# Designing a two-helix binder for ARL6, one mutation at a time

The target is ADP-ribosylation factor-like protein 6 (ARL6), a small GTP-binding protein of the ARF family. The binder is a 70-residue minibinder with two helices, which we follow as its side chains are changed, each mutant built on the best design so far.

Target sequence: MGLLDKLQGWLGMKKKEVSIVCVGLDNSGKSTIINHLKPAKSQATEIAPTIGFTCEKFTSQRLNFAVFDMSGQGKYRNLWEPYYKDAQAIIFVIDSSDKLRMCVAKDELDALLSHPDIKSKRIPVLFFANKMDLRDALSSIKCTNLLGLEAIKDKPWHICASNALTREGLDEGVEWLTEQLSNS

Starting binder sequence: GARRERYRRKAQLYQIALAVIIRRFFTQMREELASPSPSLEGIREIFREFRENMELFFRSFREFLREVAQ

A model of the two together, with the target as the first chain:
Amino acid sequence: MGLLDKLQGWLGMKKKEVSIVCVGLDNSGKSTIINHLKPAKSQATEIAPTIGFTCEKFTSQRLNFAVFDMSGQGKYRNLWEPYYKDAQAIIFVIDSSDKLRMCVAKDELDALLSHPDIKSKRIPVLFFANKMDLRDALSSIKCTNLLGLEAIKDKPWHICASNALTREGLDEGVEWLTEQLSNS
Amino acid sequence: GARRERYRRKAQLYQIALAVIIRRFFTQMREELASPSPSLEGIREIFREFRENMELFFRSFREFLREVAQ
Repeated sequence: MGLLDKLQGWLGMKKKEVSIVCVGLDNSGKSTIINHLKPAKSQATEIAPTIGFTCEKFTSQRLNFAVFDMSGQGKYRNLWEPYYKDAQAIIFVIDSSDKLRMCVAKDELDALLSHPDIKSKRIPVLFFANKMDLRDALSSIKCTNLLGLEAIKDKPWHICASNALTREGLDEGVEWLTEQLSNS
Repeated sequence: GARRERYRRKAQLYQIALAVIIRRFFTQMREELASPSPSLEGIREIFREFRENMELFFRSFREFLREVAQ
């Protein structure tokens, strides 16, 4: 059972489709989280392979995922731009146990939110402060402060502490995201 | 092996993190000084963020070098 089953049901009933952009640094747990969100036992109907990101389309479930590998160098950002125009939600995955990676993540977040095709939209932004099980993991409150999330006024946002391996925290984030997408 | 690949990726992270910290400092300073009303408080905050991030970088990097030397 995929974590987004309720959203899929709502999308089918309303005959709508949602495109989700998911971003995170390498080893943030991004891929593991996305694997939990994908439709269970379903194969993507379209896969757009490219260097630095993956796009998977699940036409019968009305879900599209564009998963971007952030490098901190901005090397592939131009390839992501077409997917920003269609984005209806953003999932941003951070490693809460590594403050140095948070510096890089903040820079990538600032660049993402300032992009014209994202800045112009009022779409939900869900943050997973992943690796909550590690000794050095920062609280979601501390991550909020370090990333400057309270400055985000033009978009609804929510942050969850998560453990992608155990799925802890994922239900909270998915419930919030489903509510945001269902009410818009 | 796996140990060597982990060290290589971590070294790349340090290179990237340092470049990000330095670029953000100069970008923020350029924007503050180009502002119609630059503020001493704004400049102090930019230096505070830079100092804190550089301290974090060097503490983490020193620990990494000790690990590699073993």

Both the structures and the verdicts on binding are computed: a mutant counts as better or worse because a model scores its interface that way, not because anyone has measured it.

## The site and the starting point

The patch of ARL6 to keep in mind is mostly helical. It includes K99, L100, R101, C103, V104, K106, D107 and D110, with K142 and L146 on helices further along the chain. Loop residues D26, S71, G72 and Q73 complete it. So the target offers greasy spots (L100, V104), positive charges (K99, R101, K106) and negative ones (D107, D110) close together.

The starting binder is not placed on this surface with any confidence. Until that changes, contacts can't be trusted, and a verdict comes without a structural explanation.

## Both helices, from R9 to F57

What is the predicted binding outcome of A19R? A reduction. Position 19 is on the binder's helix 1, and the mutation replaces a small, neutral alanine with a long, positively charged arginine. Neither side chain has a dependable position against the target, so the contacts can't say why the mutant scores worse. The working design keeps A19.

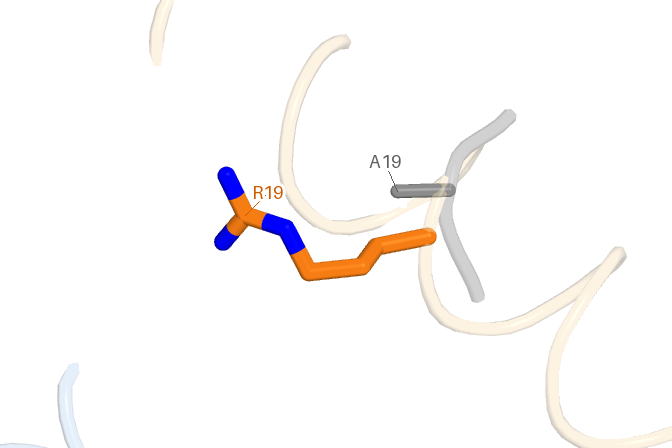
Close-up of A19R, with the old side chain in gray and the new one in orange; target residues are blue in these close-ups, but none is near enough to be drawn here. The close-ups each come from a single predicted structure, whose polar contacts are dashed; the text follows the consensus of the predictions, so the two can differ.

Predicted gain, loss or no change from R23H and N53W together? Loss. R23 is on helix 1 and N53 on helix 2. Histidine gives up most of arginine's positive charge, while tryptophan adds a large aromatic surface in place of a small polar group. The model places neither pair reliably, and since the mutations arrive together, the loss can't be assigned to one of them. Both are dropped.

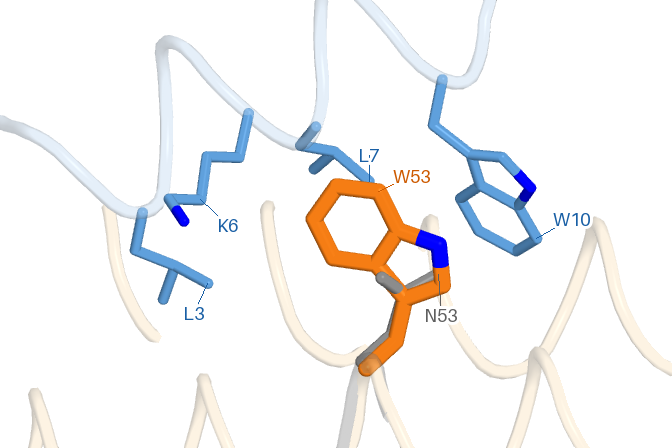
Close-up of N53W, with the old binder laid onto the new pose and target residues L3, K6, L7 and W10 drawn.

Is the R9Q and V20Q variant predicted to bind the target more strongly? No, it appears to bind more weakly. Both positions are on helix 1. One mutation removes a positive charge, and the other turns a greasy valine into a polar glutamine. Without a trustworthy placement before or after, the two effects can't be separated, and the working design stays as it was.

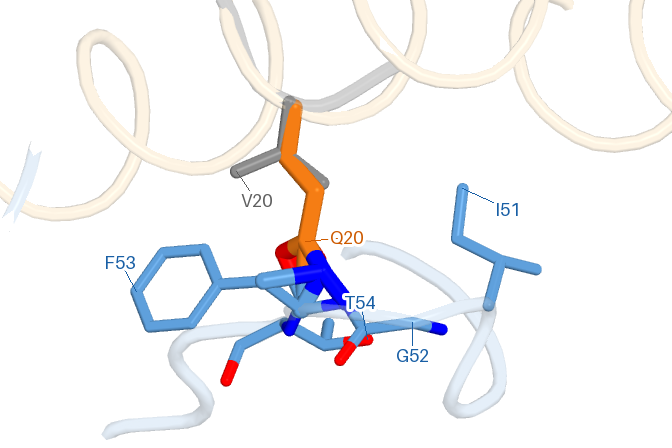
Close-up of V20Q, with the old binder laid onto the new pose and target residues I51, G52, F53 and T54 drawn.

What is the predicted binding outcome of R23M with L56F? A reduction. On helix 1, methionine replaces arginine's charge with a flexible, greasy chain. On helix 2, phenylalanine puts an aromatic ring where leucine was. Again the binder's position is uncertain both ways, so the cause stays open. R23 and L56 remain.

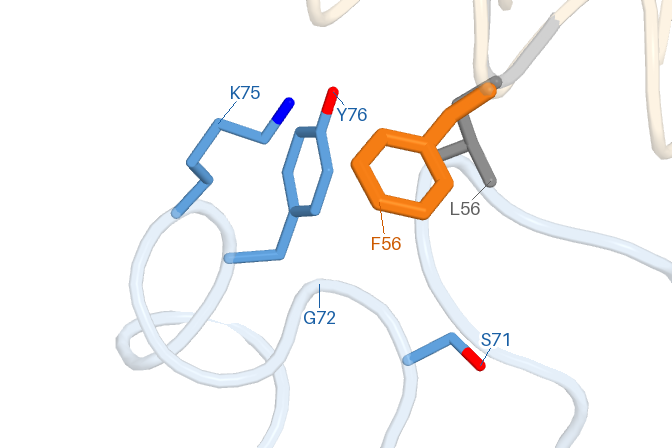
Close-up of L56F, with the old binder laid onto the new pose and target residues S71, G72, K75 and Y76 drawn.

Predicted gain, loss or no change from F57Q? Loss. F57 is on helix 2, and here it changes alone, from a large aromatic side chain to a polar one. The verdict therefore belongs to this position, though no reliable contact shows what the ring was doing. F57 stays.

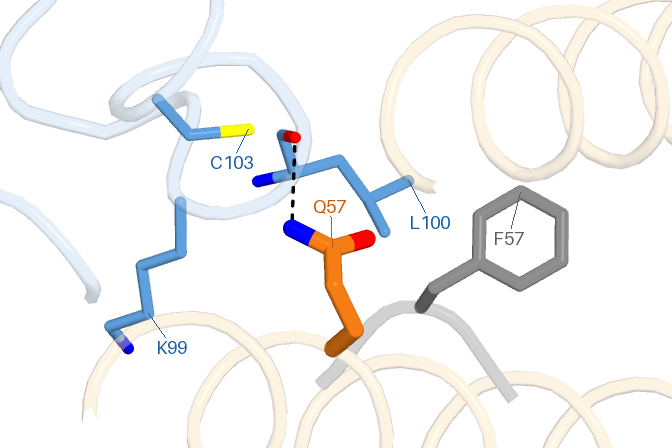
Close-up of F57Q, with target residues K99, L100 and C103 drawn.

## Helix 1, from R9 to A19

Is the L13V variant predicted to bind the target more strongly? No, it appears to bind more weakly. This helix 1 mutation keeps the greasy character and trims only some size. Even so conservative a change scores worse, and with neither version firmly placed, the model offers no contact to account for it. L13 is kept.

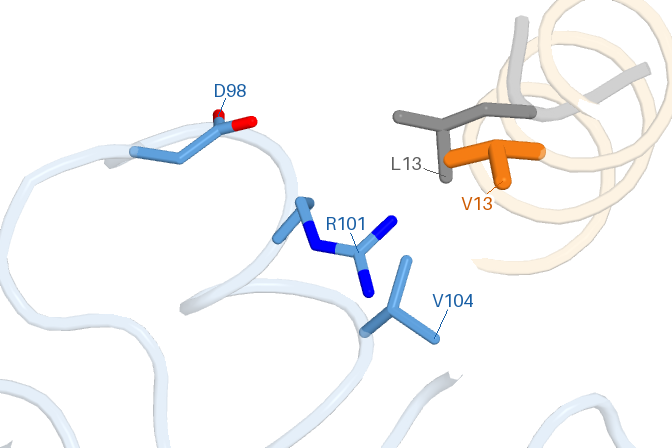
Close-up of L13V, with target residues D98, R101 and V104 drawn.

What is the predicted binding outcome of R9K? A reduction. R9 sits near the start of helix 1, and lysine preserves its positive charge. Charge alone is evidently not what the score responds to here, but no dependable contact shows what is. The working design keeps its arginine.

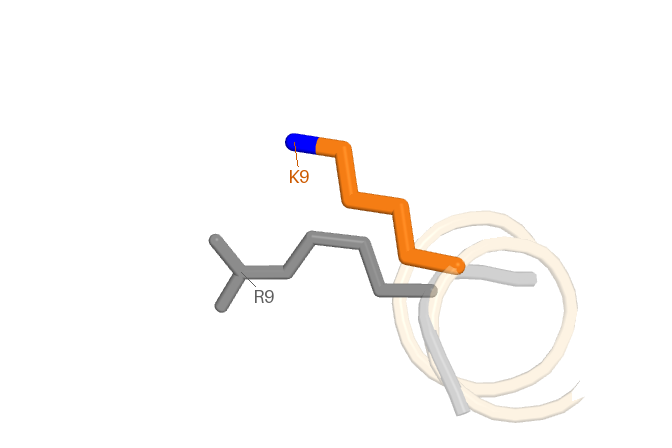
Close-up of R9K, with the old binder laid onto the new pose and no target residue near enough to be drawn.

Predicted gain, loss or no change from A19I? Loss. Position 19, on helix 1, now gets a bulky greasy side chain instead of arginine's charged one. On this background both replacements for alanine score worse. The binder's placement is still unsettled, so that is a pattern without a known cause, and A19 stays.

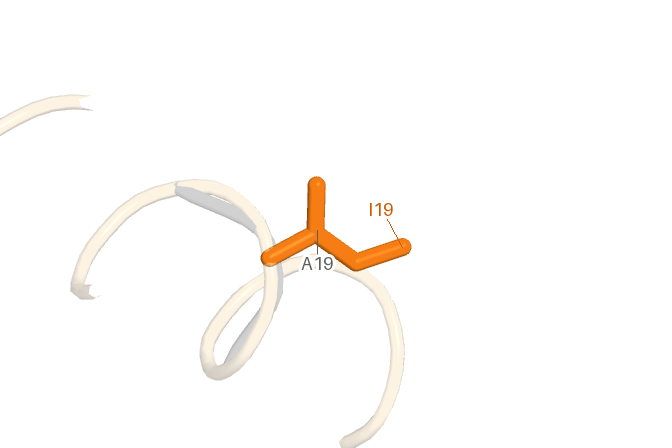
Close-up of A19I, with the old binder laid onto the new pose and no target residue near enough to be drawn.

Is the Y14V and A17M variant predicted to bind the target more strongly? No, it appears to bind more weakly. Both residues are on helix 1. Valine removes tyrosine's aromatic ring, and methionine enlarges the small alanine. Neither has a reliable set of contacts in either version, and the pair can't be untangled. Both changes are left behind.

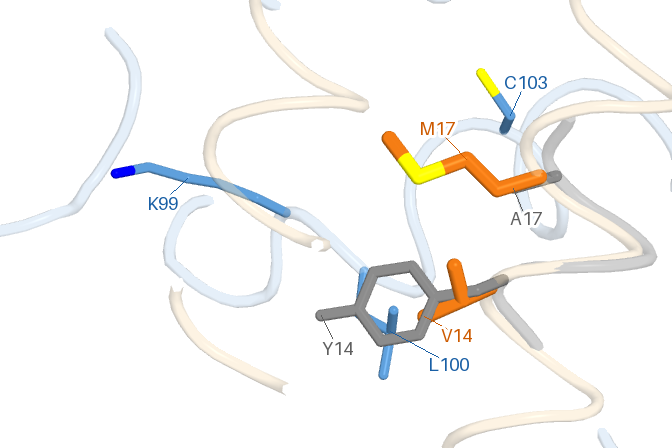
Close-up of A17M and Y14V, with the old binder laid onto the new pose and target residues K99, L100 and C103 drawn.

What is the predicted binding outcome of R9M? A reduction. This time the arginine near the start of helix 1 loses its charge and becomes greasy. Lysine, which keeps the charge, also scored worse alone, so neither replacement improves on arginine. With no settled position for the binder, the reason is unknown. R9 is retained.

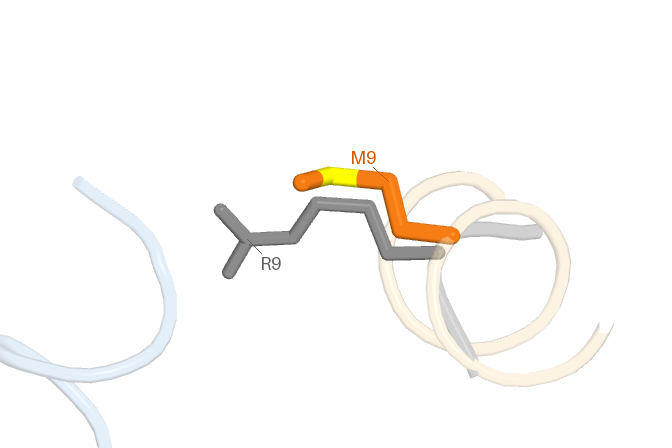
Close-up of R9M, with the old binder laid onto the new pose and no target residue near enough to be drawn.

## Around L100 and D107

Predicted gain, loss or no change from Y14H? Gain, and a large one. The mutation is on helix 1, and it brings the first confident placement of the binder. Y14 had no dependable contacts; H14 rests against the target's L100. Histidine is smaller than tyrosine but still aromatic, which may let it fit beside this leucine. H14 joins the working design, and its contacts can now be read.

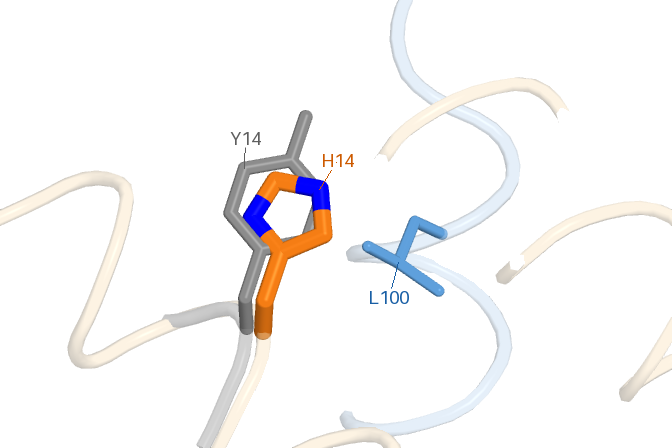
Close-up of Y14H, with target residue L100 drawn.

Is the R23A variant predicted to bind the target more strongly? No, it appears to bind far more weakly. In the working design, R23 on helix 1 forms a salt bridge with the target's D107. Alanine is small and uncharged, so it can't replace that attraction, and the confident placement disappears as well. The lost charge pairing is a likely reason for the drop. R23 stays.

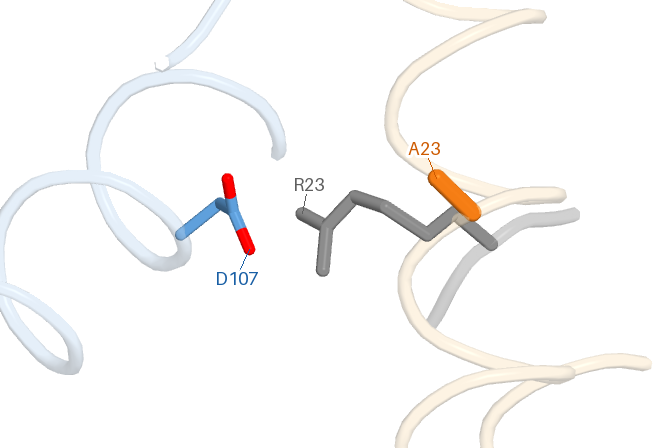
Close-up of R23A, with target residue D107 drawn.

## Near R101 and K99

What is the predicted binding outcome of L13E with A19R? An improvement. Both mutations are on helix 1. L13 lies against L100 and R101 of the target; E13 keeps the contact with R101 but sits near D26, which is also negative. A19 has no steady contact, and R19 only grazes Q73. Elsewhere, the binder's V20 now meets V104 and its I21 meets C103.

Glutamate's negative charge may suit the positive R101, with D26 as a cost. Still, the mutations come as a pair, so neither can claim the gain. Both are carried forward.

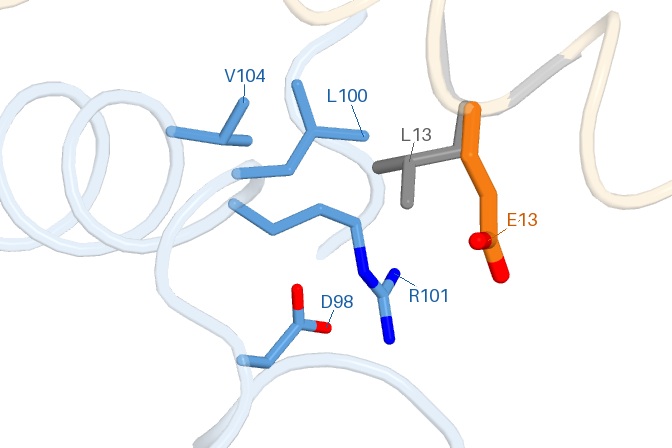
Close-up of L13E, with target residues D98, L100, R101 and V104 drawn.

Predicted gain, loss or no change from L56I? Gain. On helix 2, L56 sits against the target's K99, and I56 does the same. The two side chains are equally greasy and nearly the same size, so the listed contacts don't explain the better score. The working design takes I56.

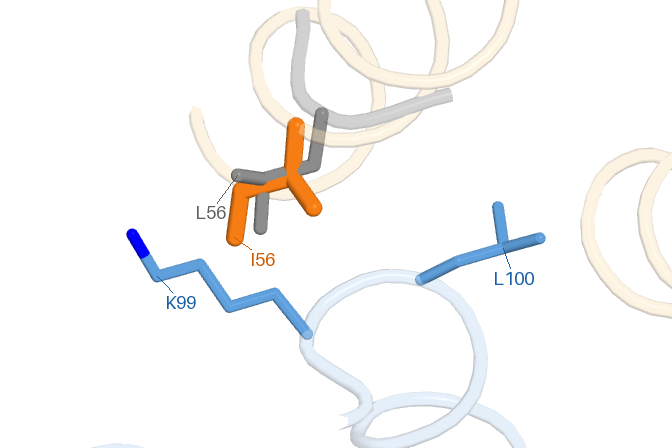
Close-up of L56I, with target residues K99 and L100 drawn.

## The acidic pair and the L100 contacts

Is the R24Q variant predicted to bind the target more strongly? No, it appears to bind far more weakly. R24, on helix 1, forms salt bridges with both D107 and D110, and also lies against K106 despite their matching positive charges. Q24 is left with slight contact to C103 and D107. Glutamine is polar but uncharged, so losing two charge pairings probably outweighs any relief from K106. R24 is kept.

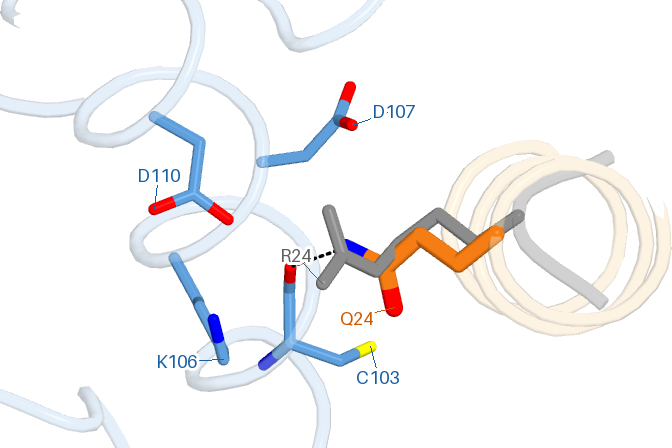
Close-up of R24Q, with target residues C103, K106, D107 and D110 drawn.

What is the predicted binding outcome of H14Y? A reduction. This puts the original tyrosine back on helix 1, in a binder that has since changed elsewhere. Both H14 and Y14 contact L100, but with tyrosine the binder's S60, on helix 2, loses its own contact with that leucine. Tyrosine's greater bulk may be crowding S60 out. H14 stays.

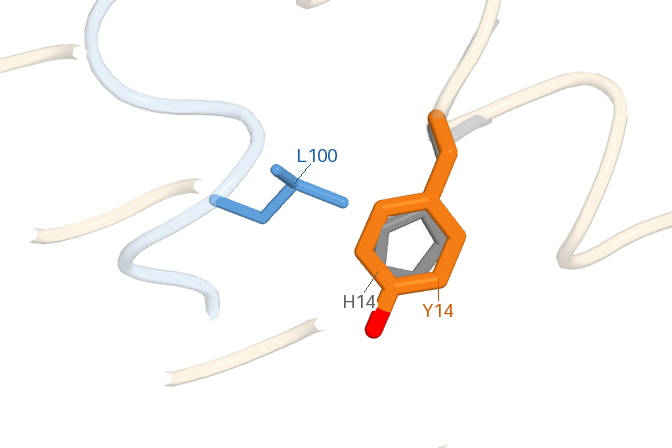
Close-up of H14Y, with target residue L100 drawn.

Predicted gain, loss or no change from E13T with S60L? Loss. On helix 1, T13 touches L100 as well as R101 and no longer places a negative charge near D26. On helix 2, L60 adds K99 to the L100 contact that S60 already had. More contacts, then, but a worse score. One possible reason is that threonine gives up glutamate's charge beside R101, though the paired mutations prevent a firm answer. E13 and S60 remain.

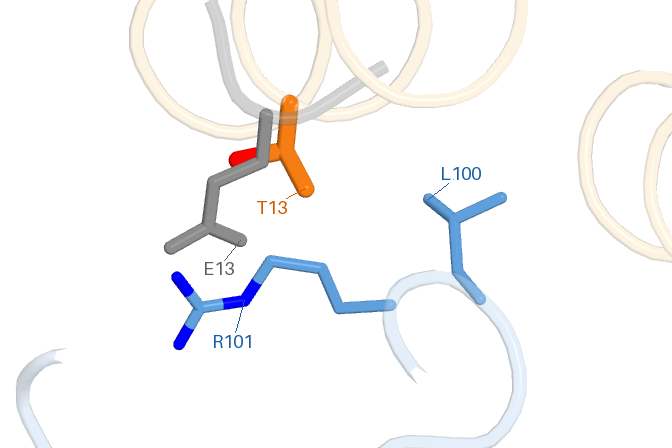
Close-up of E13T, with target residues L100 and R101 drawn.

Is the F57E variant predicted to bind the target more strongly? No, it appears to bind far more weakly. F57, on helix 2, makes only light contact with L100, yet with E57 the confident placement is lost altogether. A charged side chain is a poor match for a greasy leucine, which may contribute, but so light a contact hardly explains so large a drop. F57 stays in the working design.

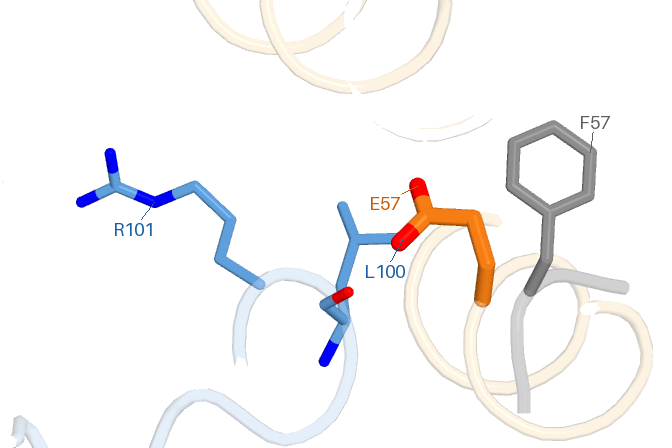
Close-up of F57E, with the variant laid onto the earlier design's pose and target residues L100 and R101 drawn.

The best design overall is therefore the working design with E13, H14, R19 and I56. It is predicted to bind far better than the starting binder, and its modelled interface is confident.

Final binder sequence: GARRERYRRKAQEHQIALRVIIRRFFTQMREELASPSPSLEGIREIFREFRENMEIFFRSFREFLREVAQ

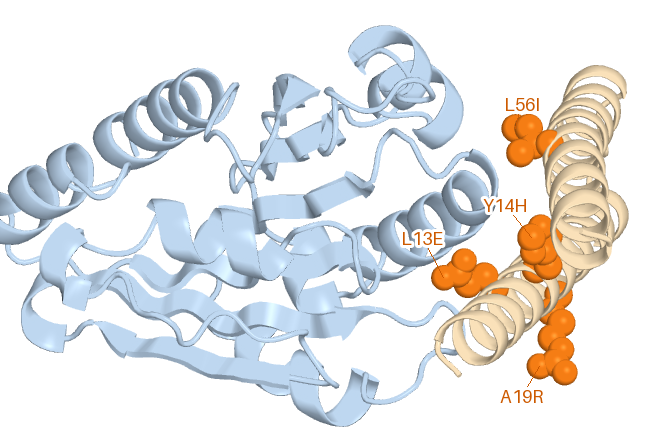
The whole final complex, with the target in pale blue, the binder in pale orange and the side chains that differ from the start shown as orange spheres.

## What this target wants from a binder

The predictions favor arginine at binder positions 23 and 24, facing the target's acidic D107 and D110. Removing the charge at either position alone brings a large predicted loss. Histidine and methionine at 23 also scored worse, though each came with a second mutation and before the binder was confidently placed.

Around L100, they favor a compact aromatic side chain at 14: histidine beats tyrosine in both directions. Small A17 and S60 also contact this leucine. Larger side chains at those positions appeared only in losing pairs, so that is a hint to stay small, not a rule. At 57, phenylalanine is worth keeping, since both polar glutamine and charged glutamate score worse.

Greasy residues suit the neighboring surface, with V20 against V104 and I21 against C103. At 56, isoleucine against K99 is favored over leucine, for reasons the contacts don't show.

Positions 13 and 19 call for more caution. Glutamate near R101 and arginine near Q73 improved the prediction together, while arginine at 19 scored worse alone on the starting binder. Their separate contributions remain unknown.

What to avoid, on these predictions, is neutralizing the arginines that face D107 and D110, placing a charge at 57, or restoring the bulkier tyrosine at 14. Nor is adding contacts a goal in itself: the mutant with E13T and S60L touched more of the target and still scored worse.